Fitting a minibinder to a thiamin pyrophosphokinase domain

How can one small protein cover a surface where aromatic and aliphatic side chains lie among lysines, acids and exposed backbone? It must bury the nonpolar groups without leaving the polar ones short of partners. The target posing this problem is a thiamin pyrophosphokinase catalytic domain-containing protein from Bacteriovoracales.

Target sequence: MNLTEFNEELAKTNKLVIIGPMALTLPYIINSPIIYVDGGLNHRPSDDHPYLSVGDNDSNTTSDNLDITLDENKDFSDLTYALTLIPDNITEIKLFGFLGGRLDHQMVTLGSIHHFLKERKHQTRCHFEKKIIANSSGNFSFTHEGIFSILSLEEQEITISGACDYPLNGDKGVKTLSCLTLSNKAYGEIHITSKHPIFVYLLDKEVPDNNA

Starting 94-residue minibinder: GELDRFFEDSEDIMKDLMDRFEDDYDVDIFLFIDYNDDEGIVIYTLWFTQGDYYNSYSVRYTLDDMDFDKDDDDEVYDFFYDIFEEGARQNPRR

In silico complex, binder last:
């Protein structure tokens, strides 16, 4: 659909899904407007849903034109452009297809999300598949059993509390990409506070059998 | 394979249950189904989010664990209902 129509759909919800080219596994059912970035459009299901497609035309294997075609020689990524389209009322964003492949692309993607979250008017959370939670700031919690890491792309004071091996009281700043908050272990609910965006990397726990 | 067809045929039941549990628990749910026909293993994962809270529930099934009449809508409904119900019970709201 065109951008004006898509914006009308975005005004009705707080949720958005963004699908990129590396999407190997998608949620079986998506009850959300969707932005397809680059080759992400090739993964579009046949069912009707509100969507916008953004990228260059060389990655499009469909017979349809992109809703927004971008110049290959621009100074910004297609994801960075897509993030500029997101109105203030969207506070929950799920990203699929941006992990894997070239490491340099993944690093830039995390940087783009960091800058996007830093500019948000409201507390906003991004999920990269099941692996990374990126939160804009403030208080948030999650439940996990296993290893988790807290990473920051800027120096800031962070508190970590709850059911974990290594709590952090926030007396000292955590340096950019510091090992100080790496490989913590969770046994239940974890509470985190921060003033700026942070990333939580979650290592998968063992999946129990159906009789658990 | 047969799992592809089963999930395709079950899509409306899964949508109905997802909407029901989202309404009953006032949460957003995402359902993932990871499977390998050659190994006969299916992993169901439910994500639950509300405000500043996030949790997930994952469970592993074998084909033997899914030994019910896949042409009987009531049996299919009960199968997925149990998965959604257990996931919801293990992911209490803050």
């Amino acid at each position: 659909m065109n951008l004006t129509e898509f914006n009308e759909e975005l005004a009705k919800t707080n949720k958005l899904v963004i699908i990129g080219p590396m999407a190997l596994t998608l949620p079986y059912i998506i009850n959300s407007p969707i932005i397809y970035v680059d080759g992400g459009l090739n993964h579009r299901p046949s069912d009707d849903h509100p969507y916008l497609s953004v990228g260059d035309n060389d990655s499009n294997t469909t017979s349809d034109n992109l809703d927004i075609t971008l110049d290959e020689n621009k100074d910004f990524s297609d994801l960075t452009y897509a993030l500029t389209l997101i109105p203030d009322n969207i506070t929950e964003i799920k990203l699929f297809g941006f992990l894997g492949g070239r490491l340099d692309h993944q690093m830039v993607t995390l940087g783009s999300i960091h800058h996007f979250l830093k500019e948000r008017k409201h507390q906003t959370r991004c999920h990269f598949e099941k692996k990374i939670i990126a939160n804009s700031s403030g208080n948030f919690s999650f439940t996990h059993e296993g290893i988790f890491s807290i990473l920051s792309l800027e120096e800031q004071e962070i508190t970590i509390s709850g059911a974990c091996d290594y709590p952090l009281n926030g007396d000292k700043g955590v340096k950019t990409l510091s090992c100080l908050t790496l490989s913590n272990k969770a046994y239940g609910e974890i509470h985190i506070t921060s003033k700026h965006p942070i990333f939580v990397y979650l290592l998968d726990k063992e999946v129990p059998d159906n009789n658990a | 394979g047969e799992l592809d067809r089963f999930f395709e045929d079950s899509e409306d039941i899964m949508k109905d249950l997802m909407d029901r549990f989202e309404d009953d628990y006032d949460v957003d749910i995402f359902l993932f189904i990871d499977y390998n026909d050659d190994e006969g293993i299916v992993i169901y994962t439910l994500w639950f989010t509300q405000g500043d809270y996030y949790n997930s529930y994952s469970v592993r099934y074998t084909l033997d664990d899914m030994d019910f009449d896949k042409d009987d809508d009531d049996e299919v409904y009960d199968f997925f209902y149990d998965i959604f119900e257990e996931g919801a019970r293990q992911n209490p709201r803050r």

All structures and outcomes here are computed predictions, with no assay behind them. Each step edits the working design, the best variant so far.

Step 1. How does Y54A affect affinity? No discernible effect is predicted. In the binder's third strand, Y54 rests against target H127 and I133 and pairs its backbone with target S141 and T143. Alanine only grazes H127 and T143. A hydrogen bond appears between binder D19 and target N31, but salt bridges are lost elsewhere, so the contacts do not explain the tolerance. The start remains the working design.

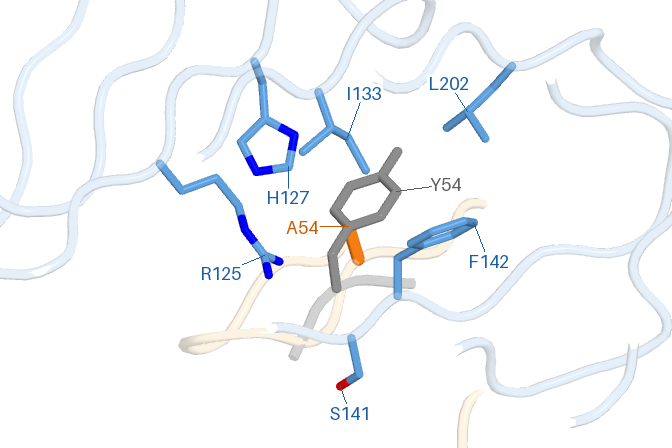
Y54A near target H127, I133 and S141, with the old side chain gray, the new one orange and target residues blue. Only one of the repeated predictions is pictured each time, with dashes for its possible hydrogen bonds; the discussion ignores those that don't recur across predictions.

Step 2. Does V59M reduce affinity? No, predicted affinity stays about the same. The third-strand valine touches target N210, while methionine finds no lasting partner, suggesting that this contact matters little. V59 stays.

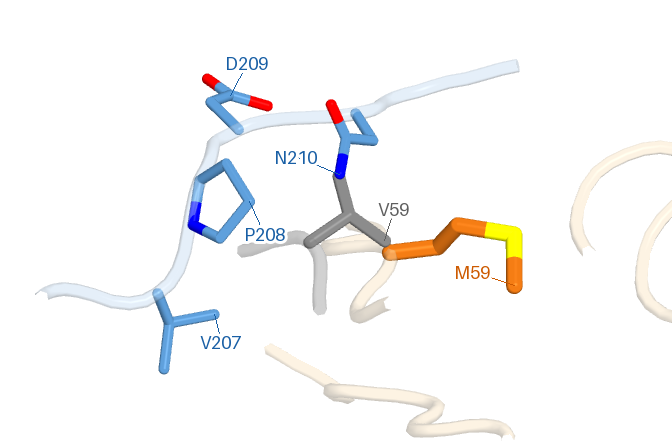
V59M beside target V207, P208, D209 and N210.

Step 3. Are M18I and W47E together a help, a hindrance or neither? A large help, by prediction. In the first helix, isoleucine touches target I29 as methionine does. In the second strand, tryptophan lies against target K94, H127, E129 and K130, whereas glutamate forms a salt bridge with K94. Binder Y53 and Y54 also gain packing on target F142 and F140, respectively. An acid plausibly suits this lysine-bearing patch better than a bulky ring, though neither edit is tested alone. Both enter the working design.

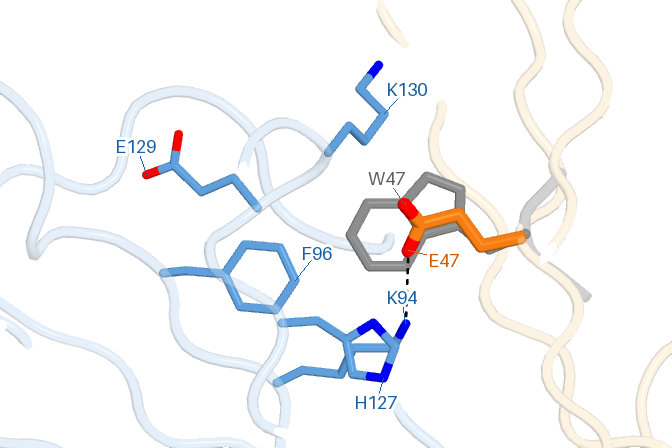
W47E among target K94, F96, H127, E129 and K130.

Step 4. Is I43L with R93Y worth making? Probably not; binding is predicted to fall. Second-strand position 43 keeps its contact with target V207, but loop residue R93 trades a salt bridge with target E189 for a glancing tyrosine contact. Binder Y53 also loses packing against target T143. The missing charge pair may be responsible, though the edits are not separated. Both are dropped.

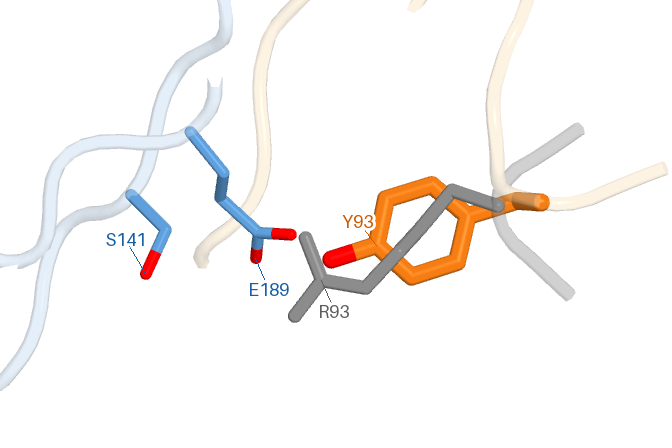
R93Y near target S141 and E189.

Step 5. What do E8H and I43R do to affinity? The prediction shows little change. Helical E8 loses its backbone hydrogen bond to target Y28, with histidine only brushing target Y28 and D47. Arginine gives up packing on target V207 and sits near the like charge of target K130. New contacts from the binder's first strand to target N14 and K15 may compensate. Neither edit is kept.

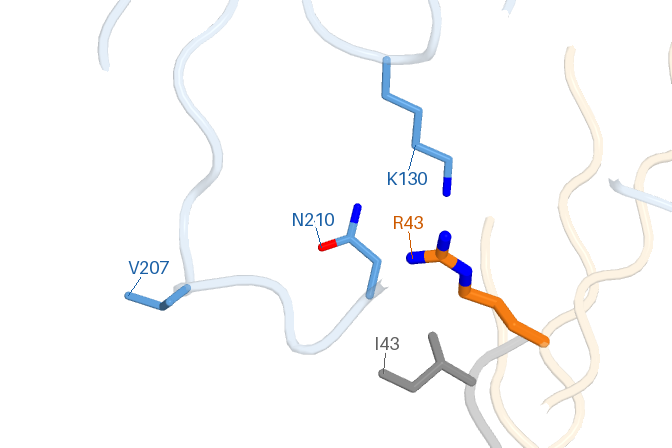
I43R near target K130, V207 and N210.

Step 6. Does D4L reduce affinity? No, it raises predicted affinity. Aspartate in the first helix scarcely reaches target Y28, while leucine packs against it, probably because a nonpolar side chain covers the ring better. The helix contacts also shift, with binder E8 now resting against that tyrosine and E11 hydrogen bonding to it. D4L joins the working design.

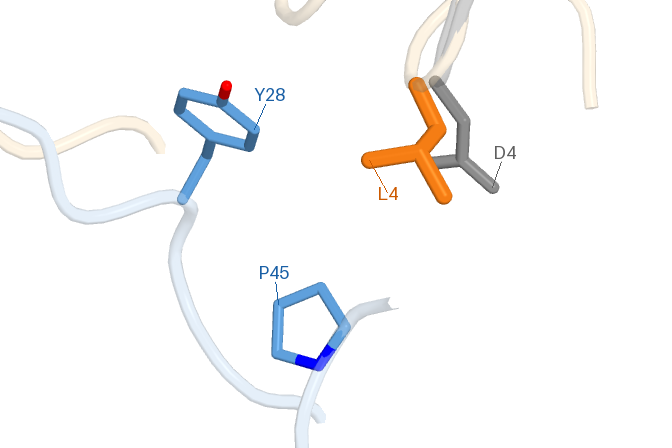
D4L beside target Y28 and P45, with the old binder laid onto the new pose.

Step 7. What is the verdict on Y61I? A hindrance to predicted binding. The third-strand tyrosine lies against target N210, but isoleucine holds no steady contact, perhaps because it lacks the ring's reach. Farther away, binder L4 and F7 lose their packing on target Y28, which may add to the cost. Y61 stays.

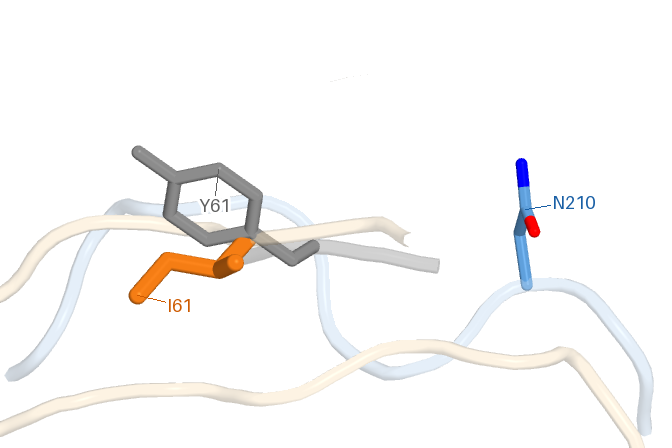
Y61I and target N210.

Step 8. Would I18P with I29E pay off? Probably not; a large fall in binding is predicted. Helical position 18 touches the target only lightly before and after. In the first strand, binder I29 makes a backbone hydrogen bond to target K15, which glutamate merely grazes. Proline can break a helix, and a charge replacing isoleucine can disturb a core, so either edit might damage the binder's fold. Both are discarded.

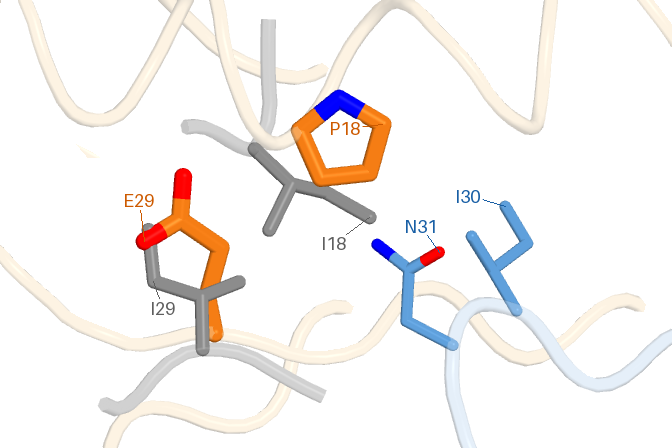
I29E and I18P near target I30 and N31.

Step 9. How does affinity respond to Y61H? No discernible effect is computed. Histidine retains the packing on target N210 and adds a hydrogen bond to it, while binder D65 loses its own. Set beside the isoleucine result, this suggests that a flat ring with a polar group suits the position. The working design keeps tyrosine.

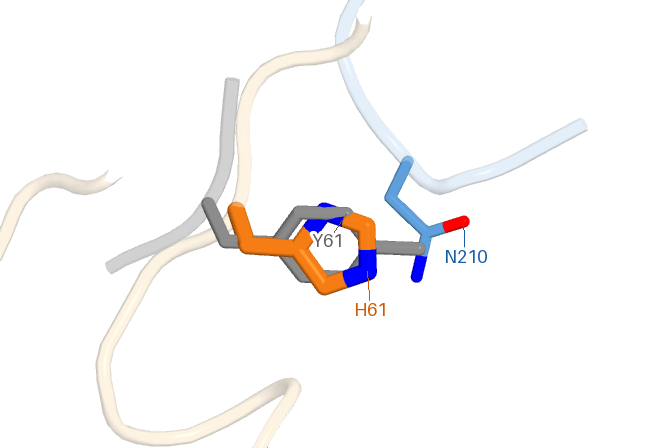
Y61H and target N210.

Step 10. Do D34M and D65Y weaken binding? No, they strengthen it in the model. First-strand D34 hardly meets target P27, whereas methionine lies along target T25, L26 and P27, a largely nonpolar stretch likely to suit a flexible, greasy side chain. Loop position 65 exchanges its hydrogen bond and packing with target N210 for packing on N211, and binder Y61 gains a hydrogen bond to N210. The credit belongs to the pair, and both are carried forward.

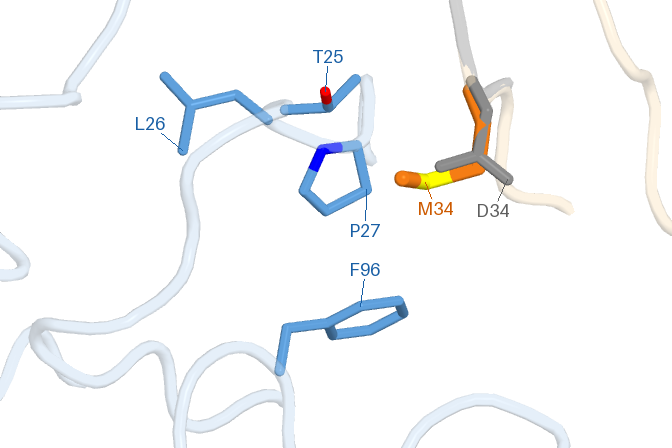
D34M with target T25, L26, P27 and F96.

Step 11. Does F30Y help, hinder or do neither? It hinders predicted binding. First-strand F30 nestles among target K15, V17, I29, S32 and K94. Tyrosine hydrogen bonds to the backbone of target L16 but keeps only the K15 and S32 packing. Accommodating the hydroxyl seems to cost more than the new bond returns. F30 stays.

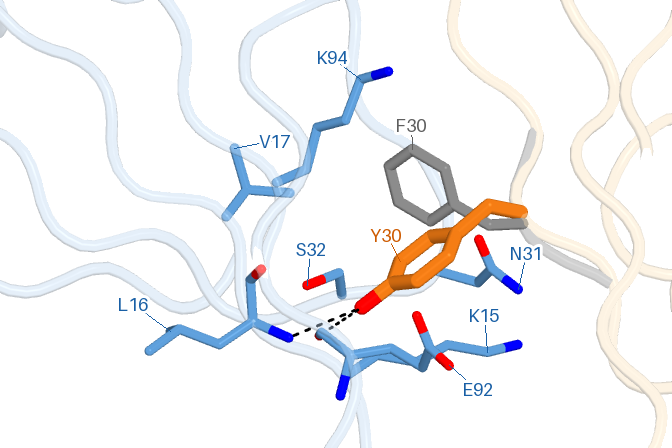
F30Y among target K15, L16, V17, S32 and K94.

Step 12. Are Y35R and T49Y worth adopting? Probably not; predicted binding falls steeply. First-strand Y35 lightly touches target T25, L26 and Y28, and second-strand T49 skims target E92 and R125. The variant cannot be placed reliably on the target, so contacts cannot explain the loss or assign it to one edit. Neither is kept.

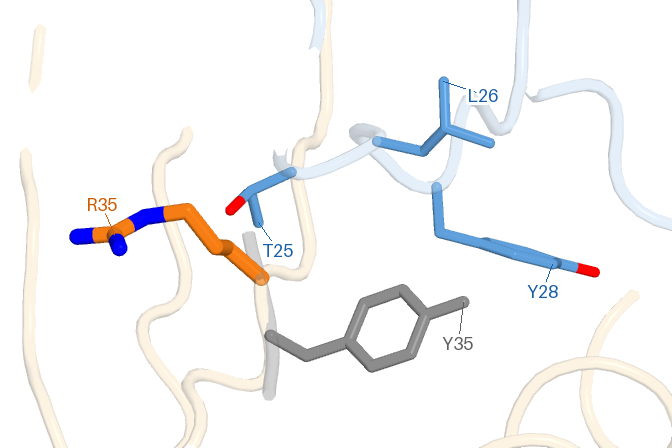
Y35R near target T25, L26 and Y28, with the variant laid onto the earlier design's pose.

Step 13. What effect do F32W and D52S have? Modelled affinity is about unchanged. In the first strand, either ring rests on target F96 and K130. In the loop, serine preserves aspartate's packing on target N139 and its backbone pairing with target S141. Both replacements appear to do the same job as the originals, and the working design stands.

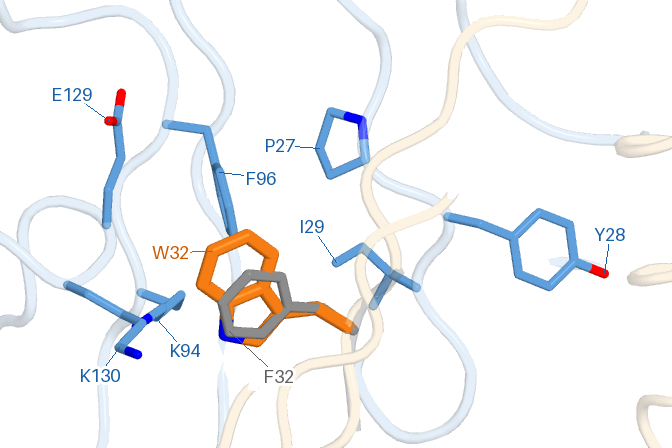
F32W near target P27, F96 and K130.

Step 14. Does L31Y lower affinity? No, it is expected to leave it much as it is. Both side chains at this first-strand position touch target I30. A backbone hydrogen bond to target N31 disappears, as does binder F30's contact with target I29, without evident cost. The larger ring seems to add nothing, and L31 stays.

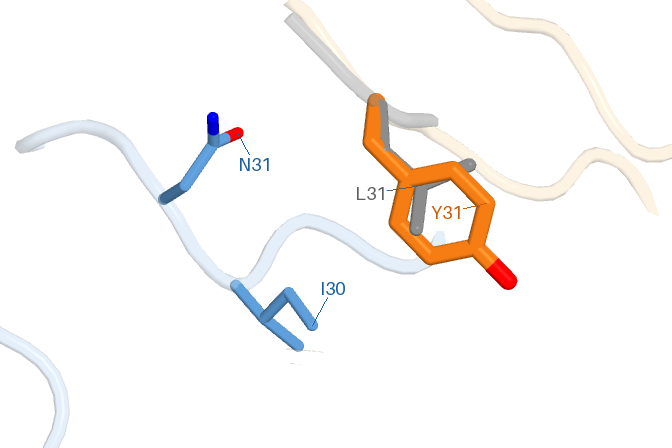
L31Y beside target I30 and N31.

Step 15. Is R60A a help or a hindrance? Neither, really, according to the prediction. Alanine loses the salt bridge with target D209 but preserves the third strand's backbone hydrogen bonds to target P208 and N210. The charge pair therefore seems dispensable. With no gain, the edit is set aside.

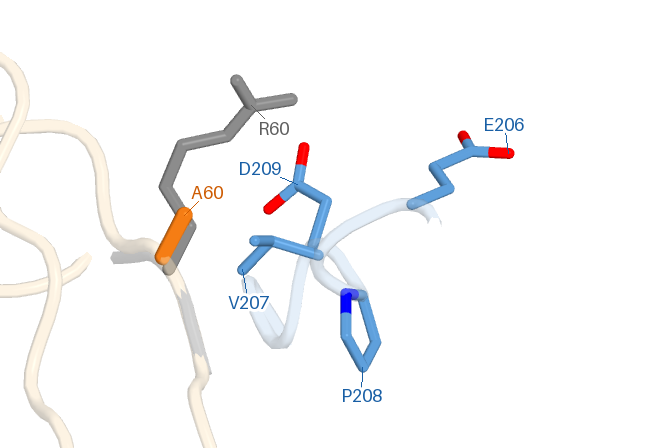
R60A alongside target V207, P208 and D209.

Step 16. Is D52N with Y53R worthwhile? Probably not; weaker binding is predicted. Asparagine keeps the loop's contacts and adds others to target R125, N139 and F140. Third-strand Y53, however, packs against target S141, F142 and E189 and hydrogen bonds to T143, while arginine makes only faint contacts. The salt bridge from binder R93 to target E189 also goes. Losing the ring is a plausible cause, though the pair leaves this unproven. Both edits are dropped.

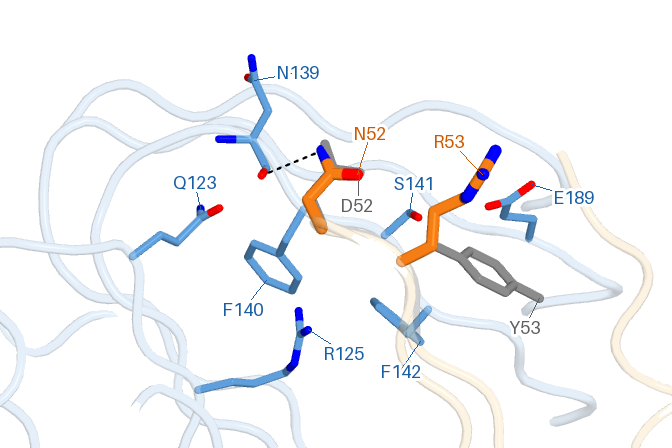
D52N and Y53R near target R125, N139, S141, F142 and E189.

The best design overall carries D4L, M18I, D34M, W47E and D65Y. Its predicted binding is far better than the start's, and its interface is modelled with confidence.

Final sequence: GELLRFFEDSEDIMKDLIDRFEDDYDVDIFLFIMYNDDEGIVIYTLEFTQGDYYNSYSVRYTLDYMDFDKDDDDEVYDFFYDIFEEGARQNPRR

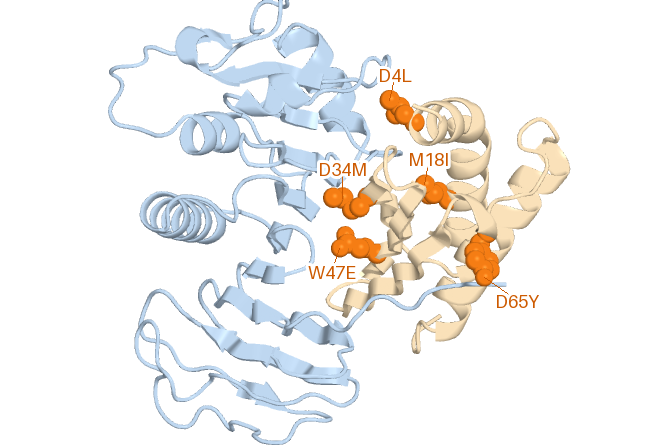
The final complex, with the target pale blue, the binder pale orange and side chains that differ from the start as orange spheres.

What, then, does this target want? Along its loop from T25 to I30, the predictions favor nonpolar cover: binder L4 against target Y28 and, on evidence from paired edits, binder M34 and I18. They favor an acid at binder position 47 facing target K94, again as part of a pair. Binder position 30 does better with phenylalanine than tyrosine, and position 61 takes tyrosine or histidine against target N210. Binder Y53 and R93, both meeting target E189, also seem worth preserving.

Backbone pairing with target Y28, S141, T143, P208 and N210 frames the modelled interface, while binder positions 31, 32, 54, 59 and 60 tolerate the replacements tried. The predictions argue against a hydroxyl on binder F30, isoleucine at 61, and the combinations that remove Y53 or R93. They argue most strongly against I18P with I29E and Y35R with T49Y.